Engineer: The target is a bacterial biotin attachment protein: MAVIEVRLPQLGMGMVDGQVTQWLKSPGESVAAGEPLVAVDNGKATVEVESPATGRLRRIVVPTGATAPVGDVLAEIESA

The starting nanobody, numbered sequentially like the target, is: QVQLQESGGGLVQAGDSLRLSCAASGRTSSLNNMGWFRQAPGKEREFVAGISLRGGYAHYADFVKGRFTISRDNVKNTVYLQMNSLKPEDTAVYYCAATTLPVRYLGEEGWDYWGQGTQVTVSS

The two are predicted to dock like this:
């Protein structure tokens, strides 16, 4: 069992942070690698960040409405 | 460093089907998503469909309404757009696009690579 961090990727040139607009999964739900996990507004558009791993959404670190810097942990996935 | 080549366009009648192909070559291992856009004369380029190369999850513009299906063949580094029940308003140049970002985009922002386009013409 491993904890995999979901980090905010660089979504556009000049982006330094992004605002989480909606979590598409709740803690405890199963997620698959490549499945849309969270919507983020990067100042130009809302984009959906995909889960990096198959597992369960263990913990949301950056809640809906909050802003995180590029590279920061948004959530944790517990893989089997 | 990544090149995209579309094929499969042509002239068809309303109600017909077409299958578009997009072959990726070059440094394709870094790609996370591929998709299709289209541009009708005098209009802005618009998103049609996209697919995650890791998980195979597809997403579609609302106007598709189940008529189009995007699929992938990771062995061939190729994505396909199956277009059924074509209408004259589907007439456009269709562009393949790809990105290295692990995200779903519904607009042009964030797509790193683009093909030259293939014409689809649907006559009534």
């Amino acid at each position: 069992m491993a904890v995999i961090e979901v980090r905010l990727p660089q979504l556009g040139m000049g982006m330094v942070d992004g605002q989480v607009t909606q979590w598409l999964k709740s803690p405890g739900e199963s997620v698959a690698a490549g499945e849309p996990l969270v919507a983020v507004d990067n100042g130009k558009a809302t984009v959906e960040v995909e889960s990096p791993a198959t597992g369960r959404l263990r913990r949301i670190v950056v809640p809906t409405g909050a802003t995180a810097p590029v590279g920061d942990v948004l959530a944790e996935i517990e893989s089997a | 460093q990544v090149q995209l080549q579309e094929s499969g366009g042509g002239l068809v009648q309303a109600g017909d089907s077409l299958r578009l192909s997009c072959a990726a070559s070059g440094r394709t291992s870094s790609l996370n998503n591929m998709g299709w856009f289209r541009q009708a004369p005098g209009k802005e380029r618009e998103f049609v469909a996209g697919i995650s190369l890791r998980g195979g999850y597809a997403h579609y513009a609302d106007f598709v309404k189940g008529r189009f299906t995007i699929s992938r063949d990771n062995v061939k580094n190729t994505v396909y757009l199956q277009m059924n029940s074509l209408k004259p308003e589907d007439t456009a140049v269709y562009y393949c696009a790809a990105t290295t970002l692990p995200v779903r985009y519904l607009g042009e922002e964030g797509w790193d690579y683009w093909g030259q386009g293939t014409q689809v013409t649907v006559s009534s």

Analyst: Every structure and outcome here is a computed prediction, untested by experiment.

Engineer: Binder Y57 in CDR2 lies against target A32, G34 and E35. P102 in CDR3 touches target P9 and shares a backbone hydrogen bond with E50. Does Y57→F/P102→A enhance binding?

Analyst: Yes, predicted binding improves greatly, making this the parent sequence. F57 keeps tyrosine's contacts, and A102 keeps the bond but leaves P9. Binder S52, R54 and G55 gain contacts with target A33 and G34, suggesting a snugger CDR2. Neither swap can be credited alone.

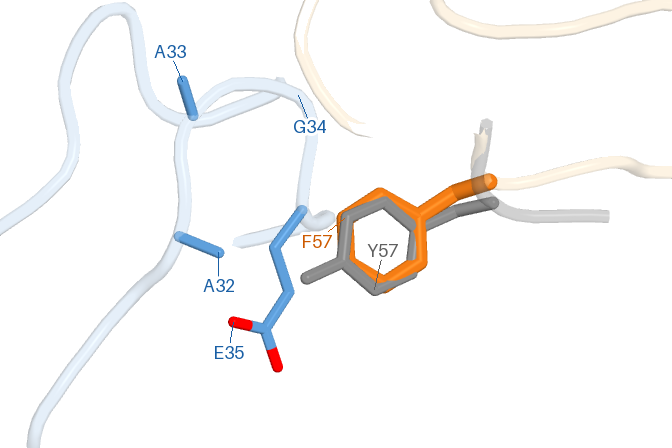
Y57→F beside target A32 to E35, with the old side chain gray, the new orange and target residues blue. The close-ups each come from a single predicted structure, whose polar contacts are dashed; the description keeps to bonds found in a majority of the models.

Engineer: Binder R104 in CDR3 rests on target P36 and holds E48 through a salt bridge and a backbone hydrogen bond. How does R104→W compare with the parent sequence?

Analyst: Its predicted affinity falls far short. No reliable placement emerges, plausibly because tryptophan cannot pair with the acidic E48.

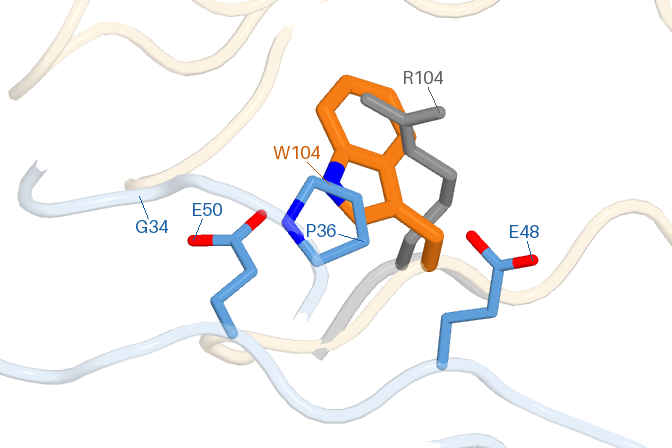
R104→W with target P36, E48 and E50.

Engineer: Binder G55 in CDR2 bonds backbone to backbone with target A33, while L101 in CDR3 touches target L11. Does G55→W/L101→M retain less affinity?

Analyst: Yes, far less is predicted, and the arrangement is uncertain. Tryptophan may crowd a close backbone approach, though methionine could contribute too.

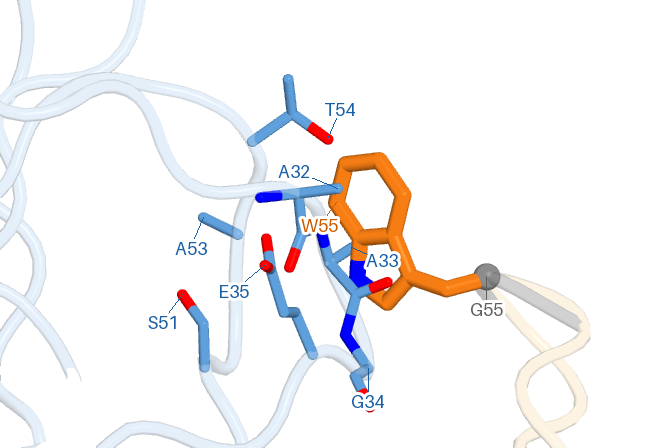
G55→W, laid onto the parent's pose, near target A32 to E35.

Engineer: Binder S52 in CDR2 meets target G34, and G110 in CDR3 grazes target L11. If the parent sequence acquires S52→L/G110→L, which way does binding move?

Analyst: Sharply downward, by prediction, with no dependable pose. Either site may lack room for leucine.

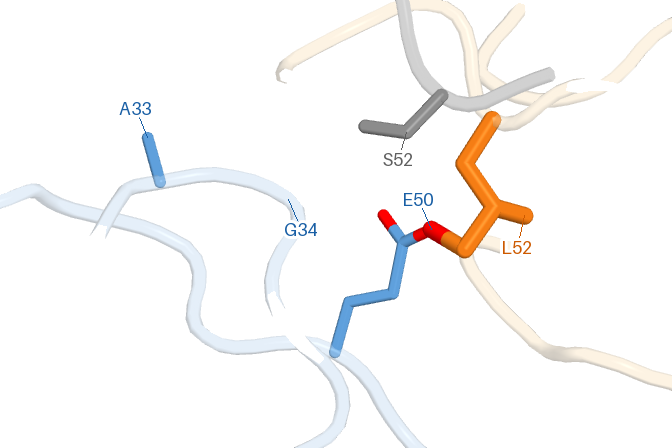
S52→L with target A33, G34 and E50.

Engineer: Explain what R104→G does, replacing the binder arginine that contacts target P36 and E48.

Analyst: It severely impairs predicted binding and leaves the docking unresolved. Glycine could still form the backbone bond, so the side chain's charge and packing probably matter.

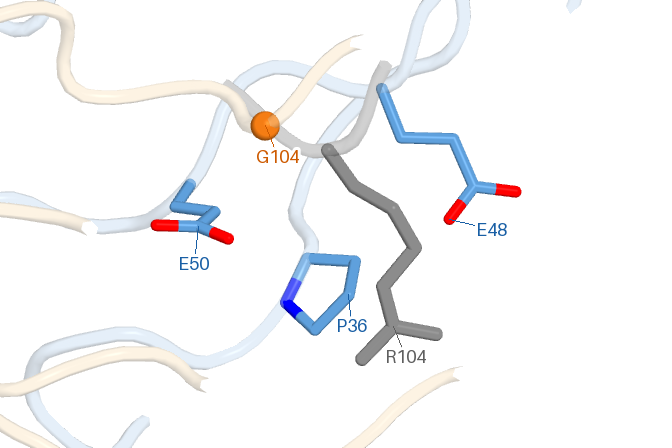
R104→G, laid onto the parent's pose, with target P36, E48 and E50.

Engineer: Binder V103 in CDR3 nestles among target P9, L11, V47 and V49. Is V103→Y an improvement?

Analyst: No, it's a large predicted step backward, without a trustworthy pose. This hydrophobic hollow seems too tight for tyrosine.

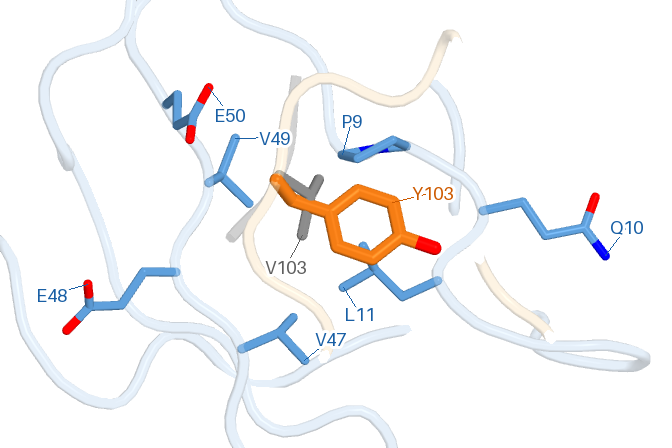
V103→Y with target P9, L11, V47 and V49.

Engineer: Binder F57 covers target A32, G34 and E35, and A102 has only its backbone bond to E50. Does F57→R/A102→Y enhance binding?

Analyst: No, predicted binding drops steeply. R57 forms a salt bridge with target E35, and Y102 reaches E50 and P52. However, R57 leaves A32 and G34, and binder S52 and G55 lose their contacts. The new charge pair apparently cannot compensate for a loosened CDR2.

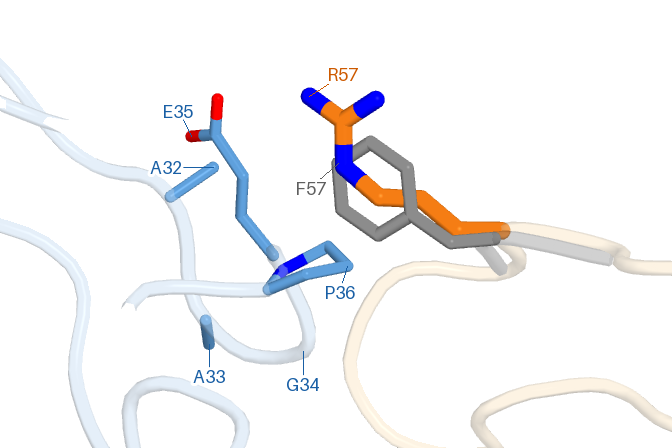
F57→R beside target A32 to P36.

Engineer: Binder A102 bonds to target E50's backbone, while E109 in CDR3 touches target G12 and forms a salt bridge with K44. How does A102→L/E109→D compare?

Analyst: It outperforms the parent sequence in the predictions and replaces it. L102 keeps the bond and adds packing against target E50 and P52, while D109 loses both contacts and just brushes L11. At target L11, binder Y105 gains contact and V103 loses it. Leucine's packing may outweigh the lost salt bridge, but the swaps aren't separated.

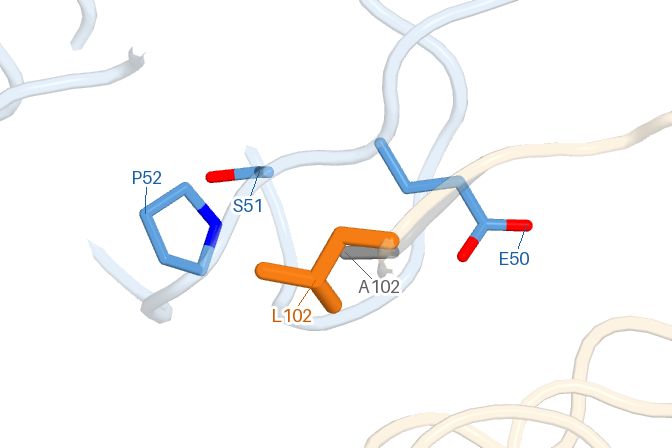
A102→L with target E50, S51 and P52.

Engineer: Binder F57 spans target A32, G34 and E35, and L102 leans on E50 and P52. Does F57→L/L102→F retain less affinity?

Analyst: Yes, much less is expected. L57 reaches only E35, and F102 keeps P52 and the backbone bond but loses its E50 packing. Binder R54 and G55 release target A33. A new salt bridge between binder D109 and target K44 seems insufficient to offset that.

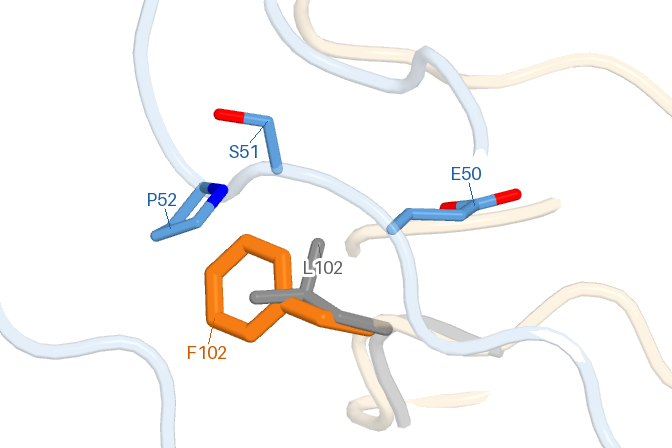
L102→F with target E50, S51 and P52.

Engineer: Binder R54 in CDR2 touches target A33 and hydrogen-bonds to P52's backbone. Y105 in CDR3 lies on target L11 and V47. Where would R54→G/Y105→D move binding?

Analyst: Far downward, the predictions say. G54 and D105 only skim A33 and V47 respectively, and binder L101 loses target L11. Both swaps remove packing surface, and aspartate probably suits the nonpolar patch poorly.

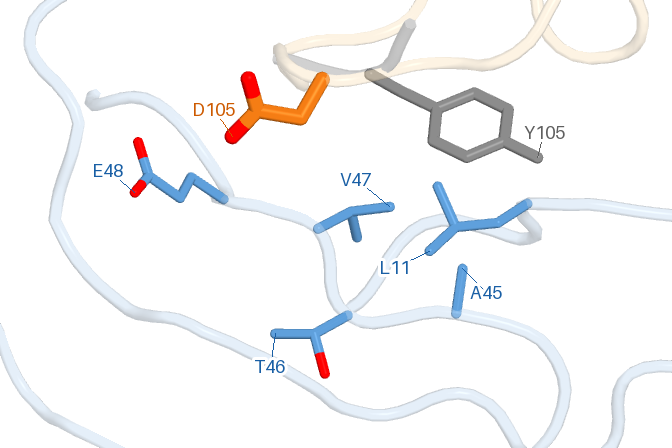
Y105→D with target L11, A45 and V47.

Engineer: Explain what R104→G does in the current parent sequence, where the arginine still holds target P36 and E48.

Analyst: It again badly impairs predicted binding, with no settled pose. The added packing from binder L102 apparently cannot replace this anchor.

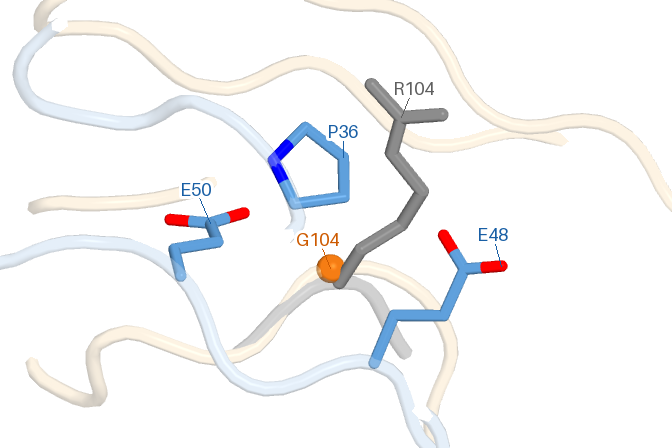
R104→G with target P36, E48 and E50.

Engineer: Binder N33 in CDR1 hydrogen-bonds to target E50, and F57 sits over A32, G34 and E35. Is N33→H/F57→Y an improvement?

Analyst: No, it's a major predicted setback. H33 keeps the bond, but Y57 hardly reaches G34, and binder S52 and G55 lose their contacts. Tyrosine fitted here at the start, so the larger histidine may share responsibility for unseating CDR2.

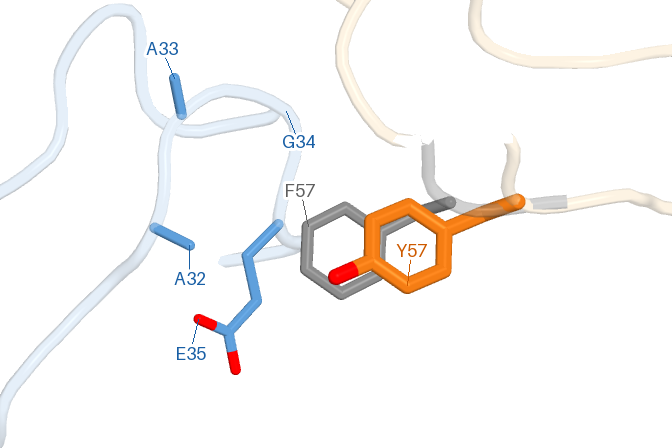
F57→Y beside target A32 to E35.

Engineer: Binder L102 contacts target E50 and P52. Does L102→P, restoring the original residue, enhance binding?

Analyst: No, it reduces predicted binding. The backbone bond survives and binder V103 gains target L11 and V49, but the packing against E50 and P52 disappears. This lone swap suggests that leucine's reach is useful.

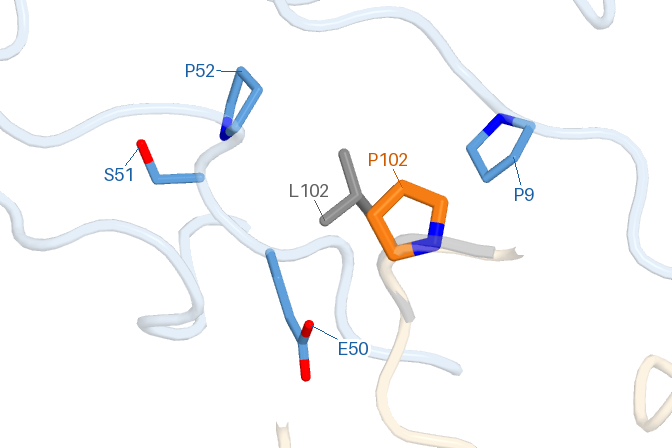
L102→P with target P9, E50 and P52.

Engineer: Binder G55 bonds to target A33's backbone, beside F57 on A32, G34 and E35. How does G55→R/F57→N compare?

Analyst: It falls far below the parent sequence in predicted affinity, and its placement is unclear. Adding bulk at the glycine or removing the ring could each spoil CDR2's fit.

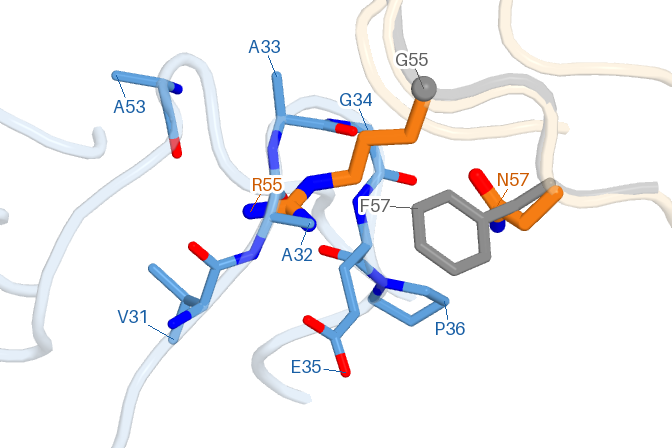
G55→R/F57→N, laid onto the parent's pose, near target V31 to P36.

Engineer: Binder L101 touches target L11, and R104 engages P36 and E48. Does L101→F/R104→K retain less affinity?

Analyst: Yes, far less by prediction, with no credible pose. Lysine keeps the charge but lacks arginine's broad hydrogen-bonding tip. That may matter, or phenylalanine may crowd L11.

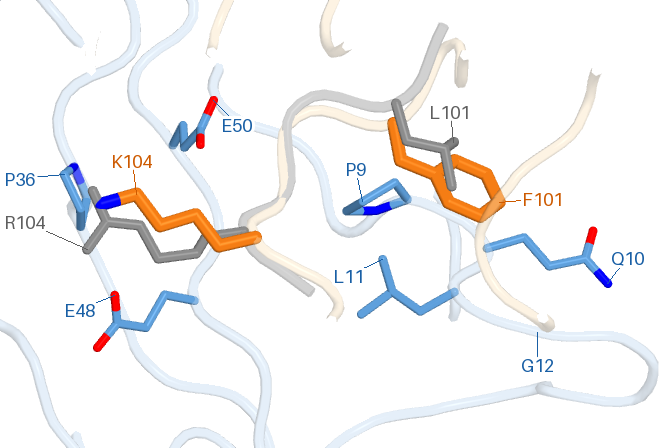
L101→F/R104→K with target L11, P36 and E48.

Engineer: Suppose the parent sequence acquires F57→M alone, changing the side chain over target A32, G34 and E35. Which way does binding go?

Analyst: Steeply downward, most likely, and the modelled pose is unreliable. Hydrophobicity alone seems inadequate. A flat ring probably fits better over the backbone exposed at target G34.

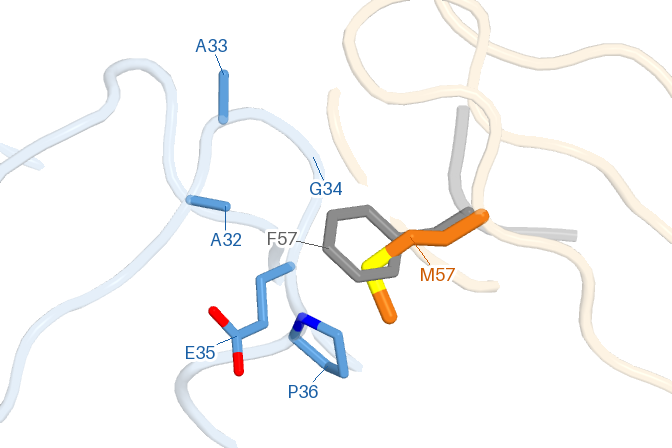
F57→M beside target A32 to P36.

Engineer: Binder L106 in CDR3 has no consistent target contact. Explain what L106→D does.

Analyst: It enhances predicted binding, so this variant becomes the parent sequence. D106 makes no lasting contact either, although neighboring Y105 gains target A45. The effect may come through loop shape, but the contacts don't establish why.

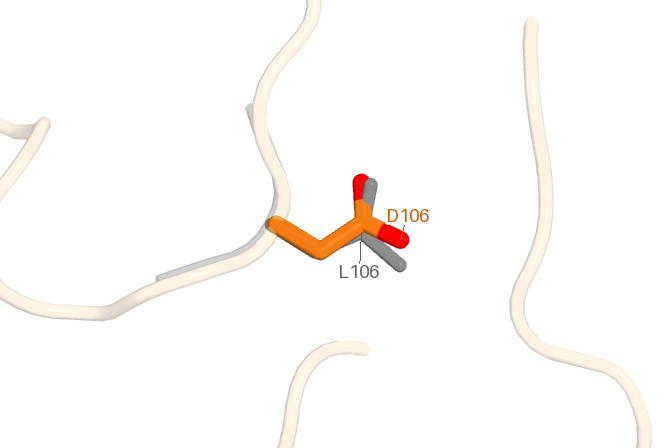
L106→D, with no target residue close enough to draw.

Engineer: Binder L102 rests against target E50 and P52, and Y105 against L11, A45 and V47. Is L102→F/Y105→G an improvement?

Analyst: No, it's a predicted step backward. F102 preserves leucine's contacts, while G105 scarcely reaches V47. Binder L101 loses target L11, though V103 and D109 gain it. The missing tyrosine ring is the likelier cause, but it isn't isolated.

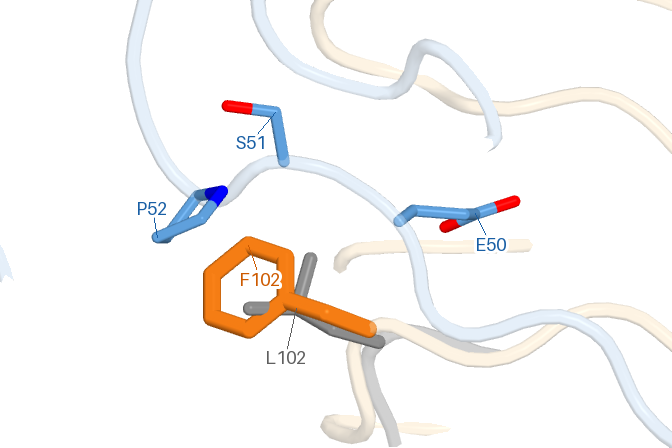
L102→F with target E50, S51 and P52.

Engineer: Which design comes out best, and what does this target want?

Analyst: The best carries Y57→F/P102→L/L106→D/E109→D. It has a confidently modelled interface and far better predicted binding than the start: QVQLQESGGGLVQAGDSLRLSCAASGRTSSLNNMGWFRQAPGKEREFVAGISLRGGFAHYADFVKGRFTISRDNVKNTVYLQMNSLKPEDTAVYYCAATTLLVRYDGEDGWDYWGQGTQVTVSS

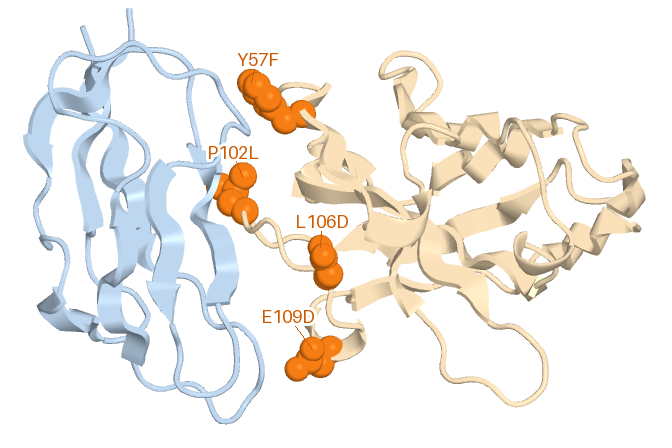
The final complex, target pale blue and binder pale orange, with side chains changed from the start as orange spheres.

Analyst: The predictions favor a CDR3 joined by backbone bonds to the target strand at E48 and E50. On the binder, they favor arginine at 104 for target E48 and P36, leucine at 102 for E50 and P52, and compact valine at 103 near P9. Binder L101 and Y105 cover the nonpolar patch around target L11, and aspartate is preferred to leucine at 106.

In CDR2, they favor phenylalanine at 57 over target A32, G34 and E35. Small S52 and G55, together with R54, keep that loop close, while CDR1's N33 bonds to target E50. These supporting residues, like L101 and Y105, change only in paired swaps, so their individual importance is less certain.

The predictions argue against replacing binder R104, putting a bulky ring at 103, removing the rings at 57 or 105, or gaining a salt bridge at the expense of CDR2's close fit.